Reading Mutations in a Designed Minibinder Against the Receiver Domain CheY

The target is CheY, a response regulator receiver domain from Pararhodospirillum photometricum, and the chain shown may be one domain of a longer protein. Its sequence: MHRSTLTLPLCLEALMAQILLVDDVRLVRATLAKFLASVGHEVAQTDSVAAALNHVESHPVHLVITDLWMPEADGRTLIRTLAQRRPRLPVIAITGGSPGITETDSLEVALAAGAVSVLMKPVTRQDLLGAVDQALCSVRESAAR

The binder is a minibinder of 63 residues, and this was its starting design: SPIVRVSMARIRRLYEEYRRRYGPNPRIDEIYWLLKGLAGEEDYVEMEEEDFEEFLRFLAQPQ

The two are predicted to dock like this:
């Protein structure tokens, strides 16, 4: 297995990030958390926008991953609120195609709200981990300036 | 909650039965593909019993 064909970015030397995972479905959260933990991240899990905001205010968080569509509030509200309150905290959105939102591209909606990237369902382990690495790298490069 | 091993054959049969009964559903499809990815080349996944019971409840009605 060839894990190191590329020069490692500077941010990968940090080894671990504290990630907040927001999704209303327990099995989805648990599975995504296992993928993230398999490479050394610490993962907190919440099932609502309100719980996510409370967590970010109470704990160190380096990255938020949120489903765009949740029962009590849409993920756009979470993304927009975090972009205003914590502009250097990257947020990755996860979304599936929705027939009910035919005129609005879910990707464009999430990016307009402030997400740094968007993962389309079904999310693979490789795509998840790649998006996480990219988001963490971008923050480290910005902080170094 | 105790950890259980659930065979991927059983998960696939449950998934296919749901699709047969209710048609494709993005939430159920997402869960299936995540579990398949979690199993990798194994013919089972390990999960908390409560998580599998939630999946069964999900499958019991249209989503």
């Amino acid at each position: 297995m060839h894990r190191s064909t590329l020069t490692l970015p500077l941010c990968l030397e940090a080894l671990m990030a504290q990630i907040l995972l927001v999704d209303d479905v327990r099995l989805v959260r648990a599975t995504l958390a296992k993928f993230l933990a398999s490479v050394g991240h610490e993962v907190a899990q919440t099932d609502s926008v309100a719980a996510a905001l409370n967590h970010v205010e109470s704990h160190p968080v380096h990255l938020v991953i949120t489903d765009l569509w949740m029962p009590e509030a849409d993920g756009r509200t979470l993304i927009r609120t975090l972009a205003q309150r914590r502009p250097r905290l990257p947020v990755i959105a996860i979304t599936g195609g929705s027939p009910g939102i035919t005129e609005t591209d879910s990707l464009e909606v999430a990016l307009a709200a402030g997400a740094v990237s968007v993962l389309m369902k079904p999310v693979t382990r490789q795509d998840l981990l790649g998006a996480v690495d990219q988001a963490l790298c971008s923050v480290r490069e910005s902080a170094a300036r | 909650s105790p950890i259980v091993r659930v065979s991927m054959a059983r998960i696939r049969r449950l998934y296919e039965e749901y699709r047969r009964r209710y048609g494709p559903n993005p939430r159920i499809d997402e869960i299936y593909w995540l579990l398949k990815g979690l199993a990798g080349e194994e013919d089972y996944v390990e999960m908390e019993e409560e998580d599998f019971e939630e999946f069964l409840r999900f499958l019991a009605q249209p989503q």

The structures here are models and the effects on binding are calculated from them; none of it has been tested at the bench.

The binder faced a target helix running from Arg26 to Phe35, together with the loop residues Asp24 and Val25 before it and the stretch from Lys121 to Arg125. Most of its contacts came from its second and third helices. On helix 2, Leu34, Leu35 and Leu38 packed against the target helix, Trp33 lay on the target's Pro122, and Arg27 paired with the target's Asp24. On helix 3, Glu50 and Asp51 formed salt bridges with the target's Arg26, while Phe55 and Phe58 covered Leu27 and Val25. Between the helices, the backbone of Glu46 hydrogen-bonded to the target's Lys34. Each mutant below was compared with the baseline, meaning the best design up to that point.

The first mutant combined Glu30Tyr on helix 2 with Asp51Asn on helix 3. It outperformed the starting design in silico and became the baseline. Glu30 had paired with the target's Lys121 but sat near the like-charged Asp23. Tyr30 gave up that salt bridge, kept its packing on Val28 and Lys121, and added Pro122. Asn51 lost a salt bridge with Arg26 yet still packed on Arg26 and Leu27. The tyrosine's larger aromatic surface probably suited this mixed patch, though the pair alone cannot divide the credit.

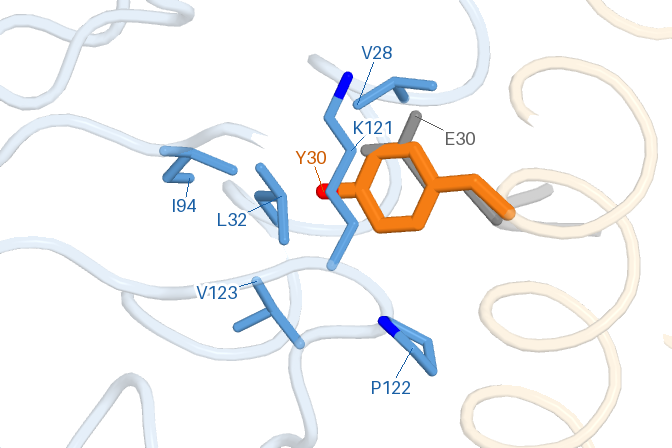
Close-up of Glu30Tyr, with the old side chain in gray, the new one in orange, and target residues Val28, Leu32, Ile94, Lys121, Pro122 and Val123 in blue. Dashes in these pictures mark polar contacts in a single prediction; the description keeps to bonds found in a majority of the models.

The next mutant carried Gly37Trp and Leu38Trp, neighbors near the end of helix 2. Its predicted affinity was much lower, so the baseline stood. Gly37 had hardly met the target; Trp37 packed on Phe35 and Arg125. Trp38 kept the contacts of Leu38 with Thr31 and Lys34 but lost Phe35, and the backbone hydrogen bond from Glu46 to Lys34 disappeared. Two bulky indoles side by side may have been too much for this edge of the site.

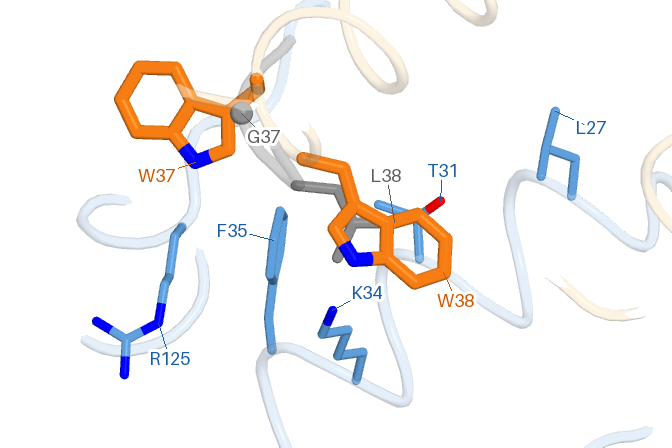
Close-up of Gly37Trp and Leu38Trp, with target residues Leu27, Thr31, Lys34, Phe35 and Arg125.

Leu35Tyr on helix 2 was then paired with Phe55Gln on helix 3. This mutant scored far below the baseline, which was retained. Leu35 and Phe55 had both packed on the target's Leu27. With both replaced, the model no longer placed the binder reliably, so the new contacts cannot be read. A likely factor is that both mutations brought polar groups to a greasy contact, but their separate effects are unknown.

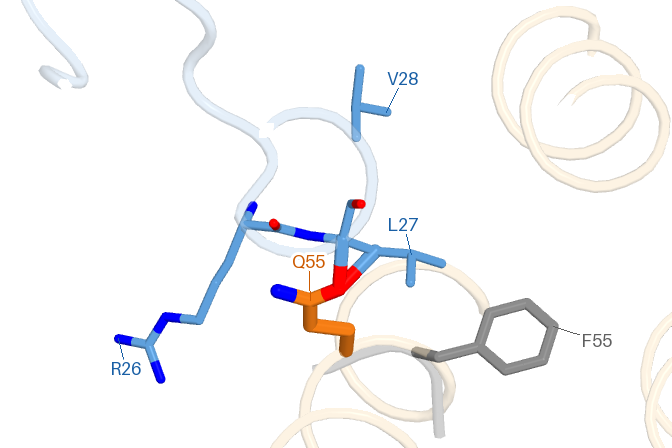
Close-up of Phe55Gln, with target residues Arg26, Leu27 and Val28.

Another mutant joined Asn51Met and Glu54Tyr, both on helix 3. Computed binding went down sharply, and the baseline was unchanged. Met51 packed on the target's Arg26 and Leu27, just as Asn51 had. Glu54 had packed on Val25 and Arg26 while its side chain hydrogen-bonded to the backbone of Arg26 and Leu27; Tyr54 packed on Arg26 and Leu27 but made neither hydrogen bond. Losing those polar contacts may have contributed, although the mutations were not separated.

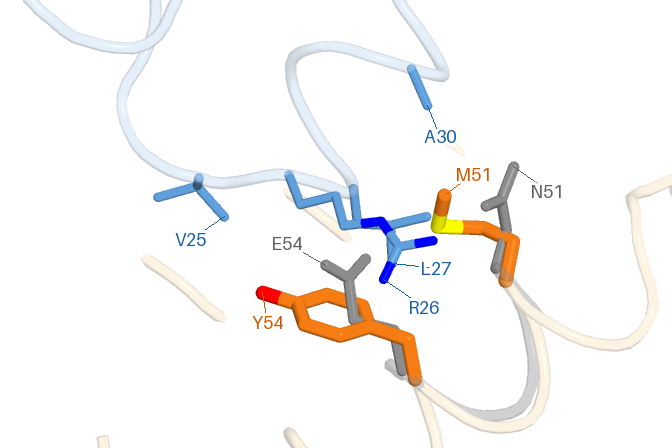
Close-up of Asn51Met and Glu54Tyr, with the old binder laid onto the new pose and target residues Val25, Arg26, Leu27 and Ala30 shown.

Phe55Leu and Phe58Leu came next, both on helix 3. Together they underperformed the baseline in silico and were not carried forward. Leu55 still packed on the target's Leu27, but Leu58 only grazed Val25, where Phe58 had packed firmly. On helix 2, Tyr30 lost Pro122 and Ile31 lost Leu27. Leucine is smaller than phenylalanine and has no ring, which probably left the hydrophobic surface less well covered.

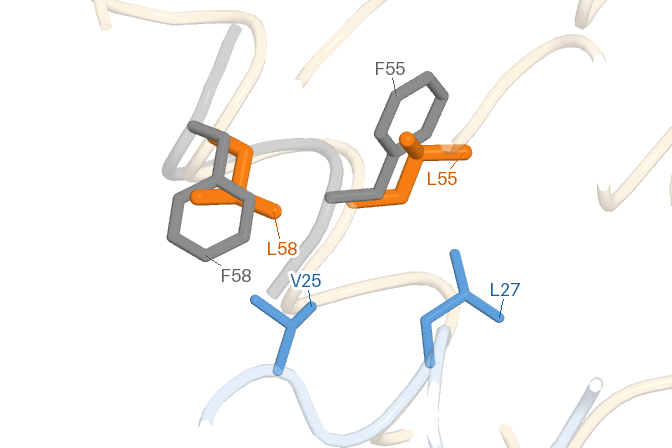
Close-up of Phe55Leu and Phe58Leu, with target residues Val25 and Leu27.

A single mutation, Asp29His, followed on helix 2. Predicted binding was stronger, and His29 entered the baseline. Asp29 had made no lasting contact with the target, whereas His29 packed on Pro122. An aromatic ring offers a proline more surface than a short, charged aspartate does, and that is the probable reason for the gain.

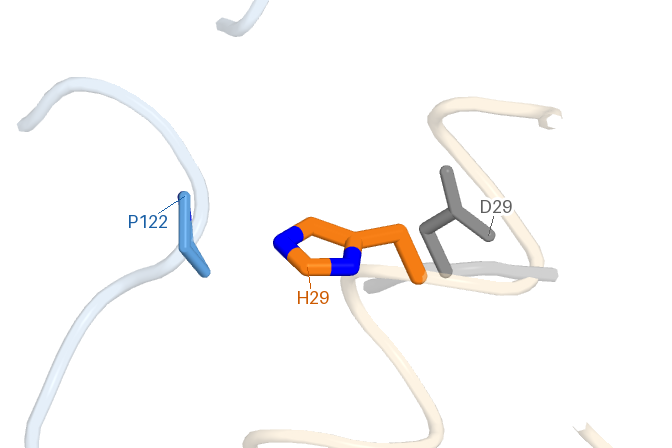
Close-up of Asp29His, with target residue Pro122.

The same position changed in the next mutant, His29Trp, alongside Phe58Trp on helix 3. It scored below the baseline, so His29 and Phe58 stayed. Both tryptophans kept the packing of the residues they replaced, on the target's Pro122 and Val25 respectively. The visible loss was at Glu54, which dropped its packing on Val25 and its hydrogen bonds to the backbone of Arg26 and Leu27. Added bulk may have disturbed that neighboring contact, but which tryptophan was responsible is unresolved.

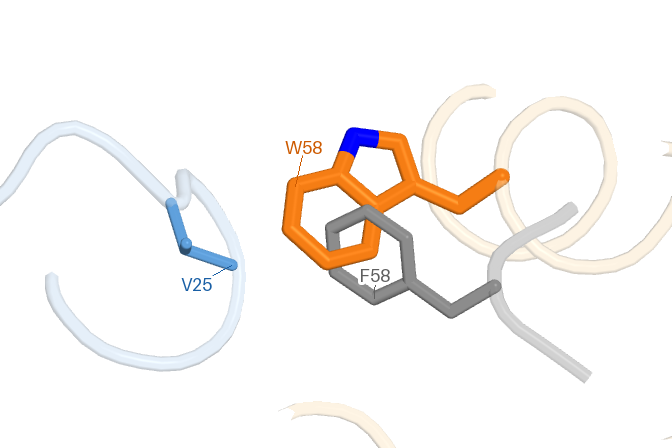
Close-up of Phe58Trp, with target residue Val25.

Leu34Phe on helix 2 was combined with Glu48Leu on strand 2. Predicted affinity was far lower, and the baseline held. Leu34 had packed on the target's Val28, while Glu48 had come only marginally near Arg26. The mutant had no dependable modeled pose, so no new contacts can be described. Phenylalanine's extra size at position 34 is one possible cause; the loss of charge at position 48 is another.

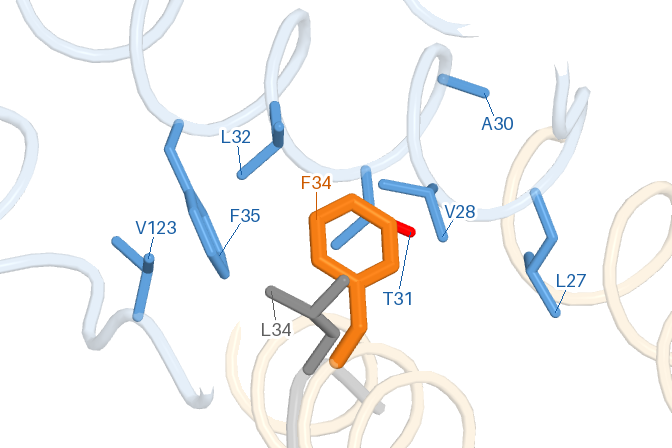
Close-up of Leu34Phe, with the mutant laid onto the earlier design's pose and target residues Leu27, Val28, Ala30, Thr31, Leu32, Phe35 and Val123 shown.

Glu54Phe was tested on its own. This mutant underperformed in silico, leaving Glu54 in the baseline. Phe54 packed on the target's Val25, Arg26 and Leu27, a wider hydrophobic contact than before, but it could not form the glutamate's hydrogen bonds to the backbone of Arg26 and Leu27. Asn51 also lost its packing on those two residues. Here the added packing evidently did not make up for the missing polar contacts.

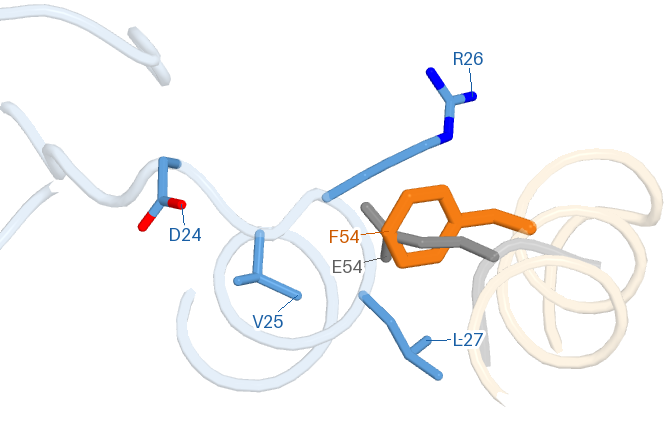
Close-up of Glu54Phe, with target residues Asp24, Val25, Arg26 and Leu27.

Two neighbors on helix 3 changed in the next mutant, Glu50Lys and Asn51Tyr. Computed binding went down, and neither mutation was kept. Glu50 had formed a salt bridge with the target's Arg26; Lys50 had no stable contact. Tyr51 packed on Arg26, Leu27 and Ala30, but the hydrogen bond from Asn51 to Arg26 was gone. Placing a positive charge near a positively charged arginine is unfavorable, which may account for part of the drop.

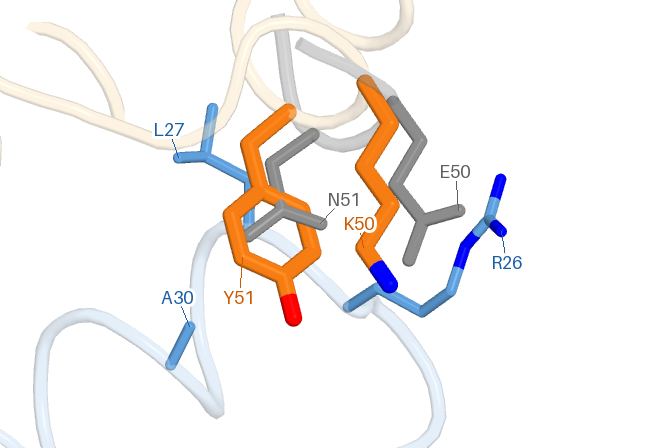
Close-up of Glu50Lys and Asn51Tyr, with target residues Arg26, Leu27 and Ala30.

On helix 2, Tyr30Asn was joined with Gly37Trp. The mutant scored far below the baseline, which remained in place. Tyr30 had packed on the target's Val28, Lys121, Pro122 and Val123, while Asn30 kept only Lys121. Trp37 gained packing on Phe35, Thr124 and Arg125, but elsewhere Leu38 lost Lys34, Glu46 lost its backbone hydrogen bond to Lys34, and Phe55 lost Leu27. Asparagine's small polar side chain probably covered too little of the patch at position 30, though Trp37 may have done harm as well.

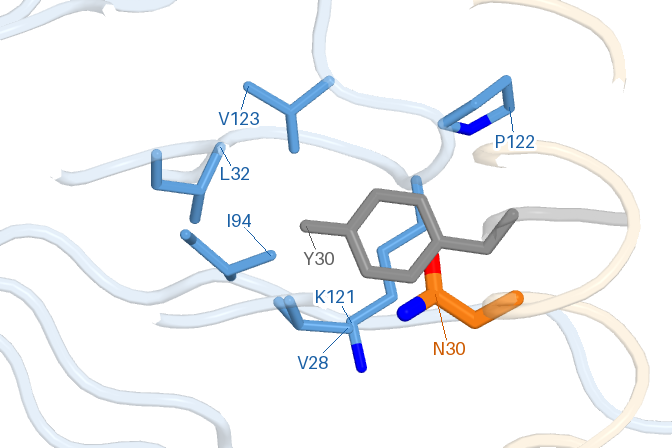
Close-up of Tyr30Asn, with target residues Val28, Leu32, Ile94, Lys121, Pro122 and Val123.

Ala60Arg, near the end of helix 3, was another single mutation. Its predicted affinity was essentially level with the baseline, and Ala60 was retained. Neither alanine nor arginine made a lasting contact with the target, which fits the flat result. Trp33 gained packing on Thr124, with no evident benefit.

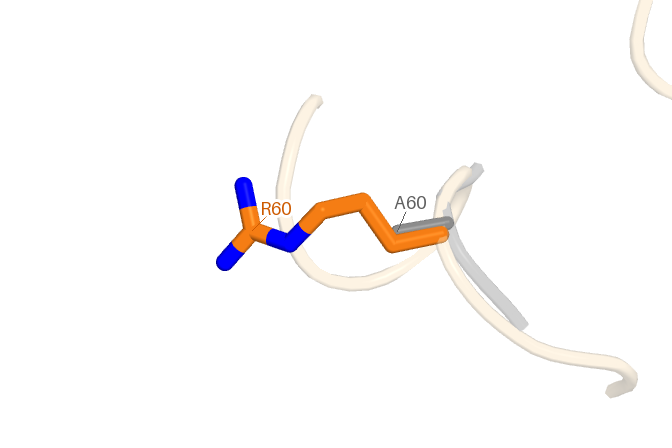
Close-up of Ala60Arg, where no target residue is close enough to be drawn.

Gly37Gln on helix 2 was paired with Glu42Arg in a loop. This mutant outperformed the baseline in silico and replaced it. Gln37 packed on the target's Thr124, and its side chain hydrogen-bonded to the backbone of Val123 and Arg125. Trp33 also gained a side-chain hydrogen bond to the backbone of Val123. Position 42 had no steady contact before or after. The new polar contacts of Gln37 are the likelier explanation, but an effect of Arg42 cannot be excluded.

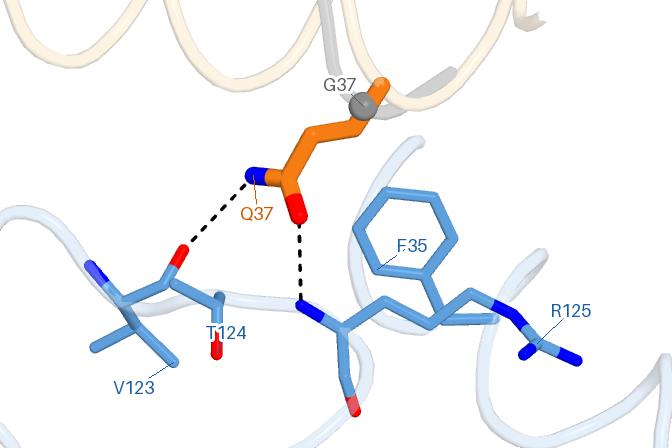
Close-up of Gly37Gln, with target residues Phe35, Val123, Thr124 and Arg125.

The next mutant carried Gln37Asn on helix 2 and Glu50Gly on helix 3. Predicted binding was much weaker, so Gln37 and Glu50 stayed in the baseline. Asn37 packed on the target's Phe35 but lost both backbone hydrogen bonds and Thr124. Gly50 scarcely met Arg26, ending the salt bridge made by Glu50, and Trp33 lost its hydrogen bond to Val123. Asparagine is shorter than glutamine and glycine has no side chain, so both sites probably suffered, in unknown proportions.

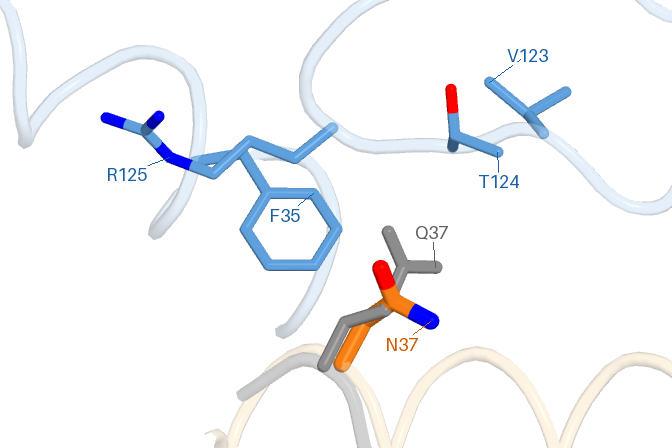
Close-up of Gln37Asn, with target residues Phe35, Val123, Thr124 and Arg125.

Lys36Val and Leu38Ala were then introduced together on helix 2. The mutant scored above the baseline and took its place. Position 36 had no steady target contact with either residue. Ala38 kept packing on Phe35 but gave up Thr31 and Lys34, and Trp33 lost its hydrogen bond to the backbone of Val123. The contacts, fewer than before, do not explain the improvement, and the two mutations were not tested apart.

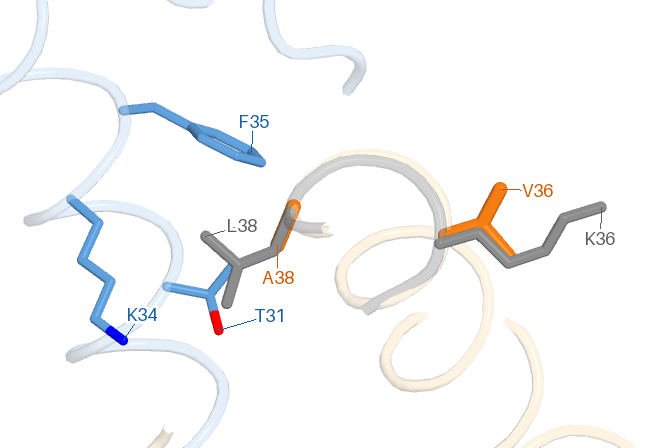
Close-up of Lys36Val and Leu38Ala, with target residues Thr31, Lys34 and Phe35.

Glu54Asp, a single mutation on helix 3, shortened the side chain and kept its charge. It underperformed the baseline in silico, and Glu54 was kept. Asp54 packed on the target's Arg26 and formed a salt bridge with it, but lost Val25 and the hydrogen bonds to the backbone of Arg26 and Leu27. Negative charge alone was apparently not enough; the length of glutamate seemed to matter too.

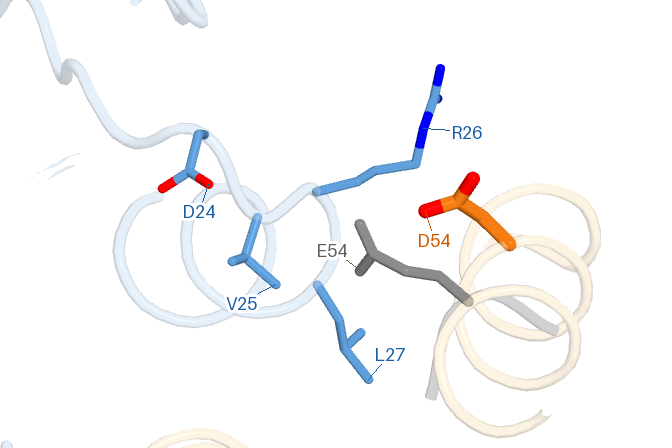
Close-up of Glu54Asp, with target residues Asp24, Val25, Arg26 and Leu27.

Glu54Gln preserved the length and removed the charge. Predicted affinity was lower, and the baseline did not change. Gln54 still packed on the target's Arg26 and hydrogen-bonded to its backbone, but it lost the hydrogen bond to the backbone of Leu27 and the packing on Val25. Beside a positively charged arginine, a neutral amide is probably a poorer partner than a carboxylate.

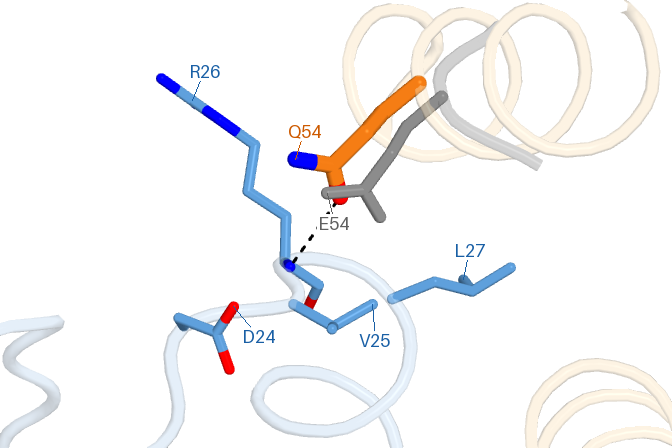
Close-up of Glu54Gln, with target residues Asp24, Val25, Arg26 and Leu27.

A further mutant combined Glu54Gln with Gln61Glu, the latter in the loop after helix 3. Computed binding fell below the baseline, so neither mutation was adopted. In this model Gln54 kept its hydrogen bonds to the backbone of both Arg26 and Leu27, but not its packing on Val25 and Arg26. Position 61 made no steady contact in either form. The lost negative charge at position 54 remains a plausible reason.

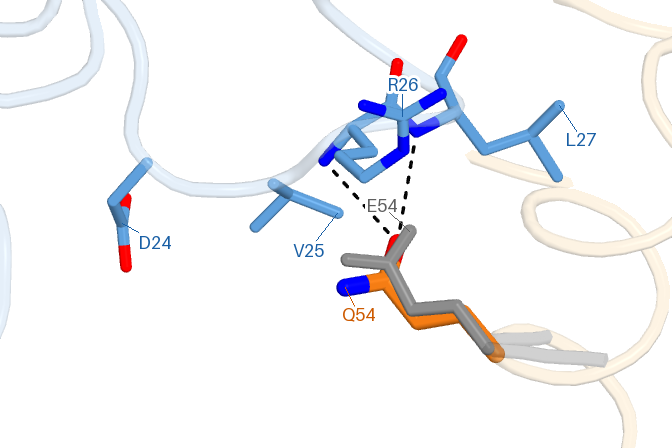
Close-up of Glu54Gln in the mutant that also carried Gln61Glu, with target residues Asp24, Val25, Arg26 and Leu27.

The last mutant, Tyr30Glu, put the original residue back at position 30. Predicted binding was weaker than the baseline, and Tyr30 was retained. Glu30 recovered its salt bridge with the target's Lys121 and packed on Val28 and Lys121, but lost Pro122 and Val123. This single change isolates the position: in this background, the tyrosine's broader aromatic contact was apparently worth more than the charge pair.

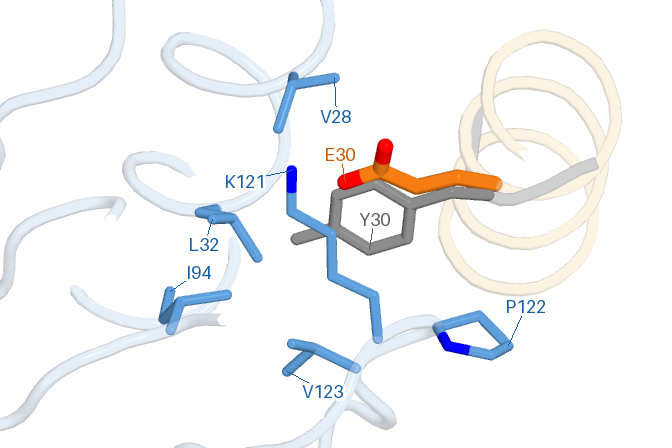
Close-up of Tyr30Glu, with target residues Val28, Leu32, Ile94, Lys121, Pro122 and Val123.

The best design overall was therefore the baseline set by Lys36Val and Leu38Ala, which also carried Asp29His, Glu30Tyr, Gly37Gln, Glu42Arg and Asp51Asn. Its predicted affinity was far higher than that of the starting design, and its modeled interface was confident. Its sequence: SPIVRVSMARIRRLYEEYRRRYGPNPRIHYIYWLLVQAAGERDYVEMEEENFEEFLRFLAQPQ

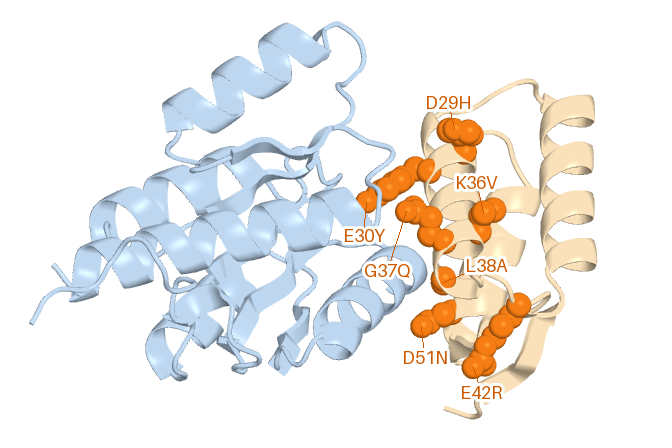
The whole final complex, with the target in pale blue, the binder in pale orange, and the side chains that differ from the starting design as orange spheres.

Taken together, the predictions favored a binder that met this target with two kinds of surface. Toward Lys121, Pro122 and Val123, they favored aromatic side chains: tyrosine at position 30, which beat glutamate in a direct swap, and histidine at position 29, which beat aspartate. Against the target helix, leucine at positions 34 and 35 and phenylalanine at 55 and 58 were the residues to keep. Their replacements all lowered the predictions, but always in pairs, so the cost of each is uncertain.

Around Arg26, the predictions favored negative charge. Glu54 had the clearest support, since aspartate, glutamine and phenylalanine each scored lower alone; the site seemed to want both charge and reach. Glu50 looked valuable for its salt bridge, and Asn51 served well beside it, though both were tested only in combinations. Near Val123 and Arg125, glutamine at position 37 looked well suited to the exposed backbone, with the caveat that it arrived with Glu42Arg.

What to avoid followed from the same comparisons: large aromatics at position 37, shortened or uncharged replacements for Glu54, and positive charge facing Arg26. At position 38, small alanine appeared in the best design and tryptophan in a much weaker one, but each had a companion mutation. Arg27, Ile31, Trp33, Glu46 and Met47 also touched the target in the final model and were never varied, so keeping them is a cautious choice, not a tested lesson.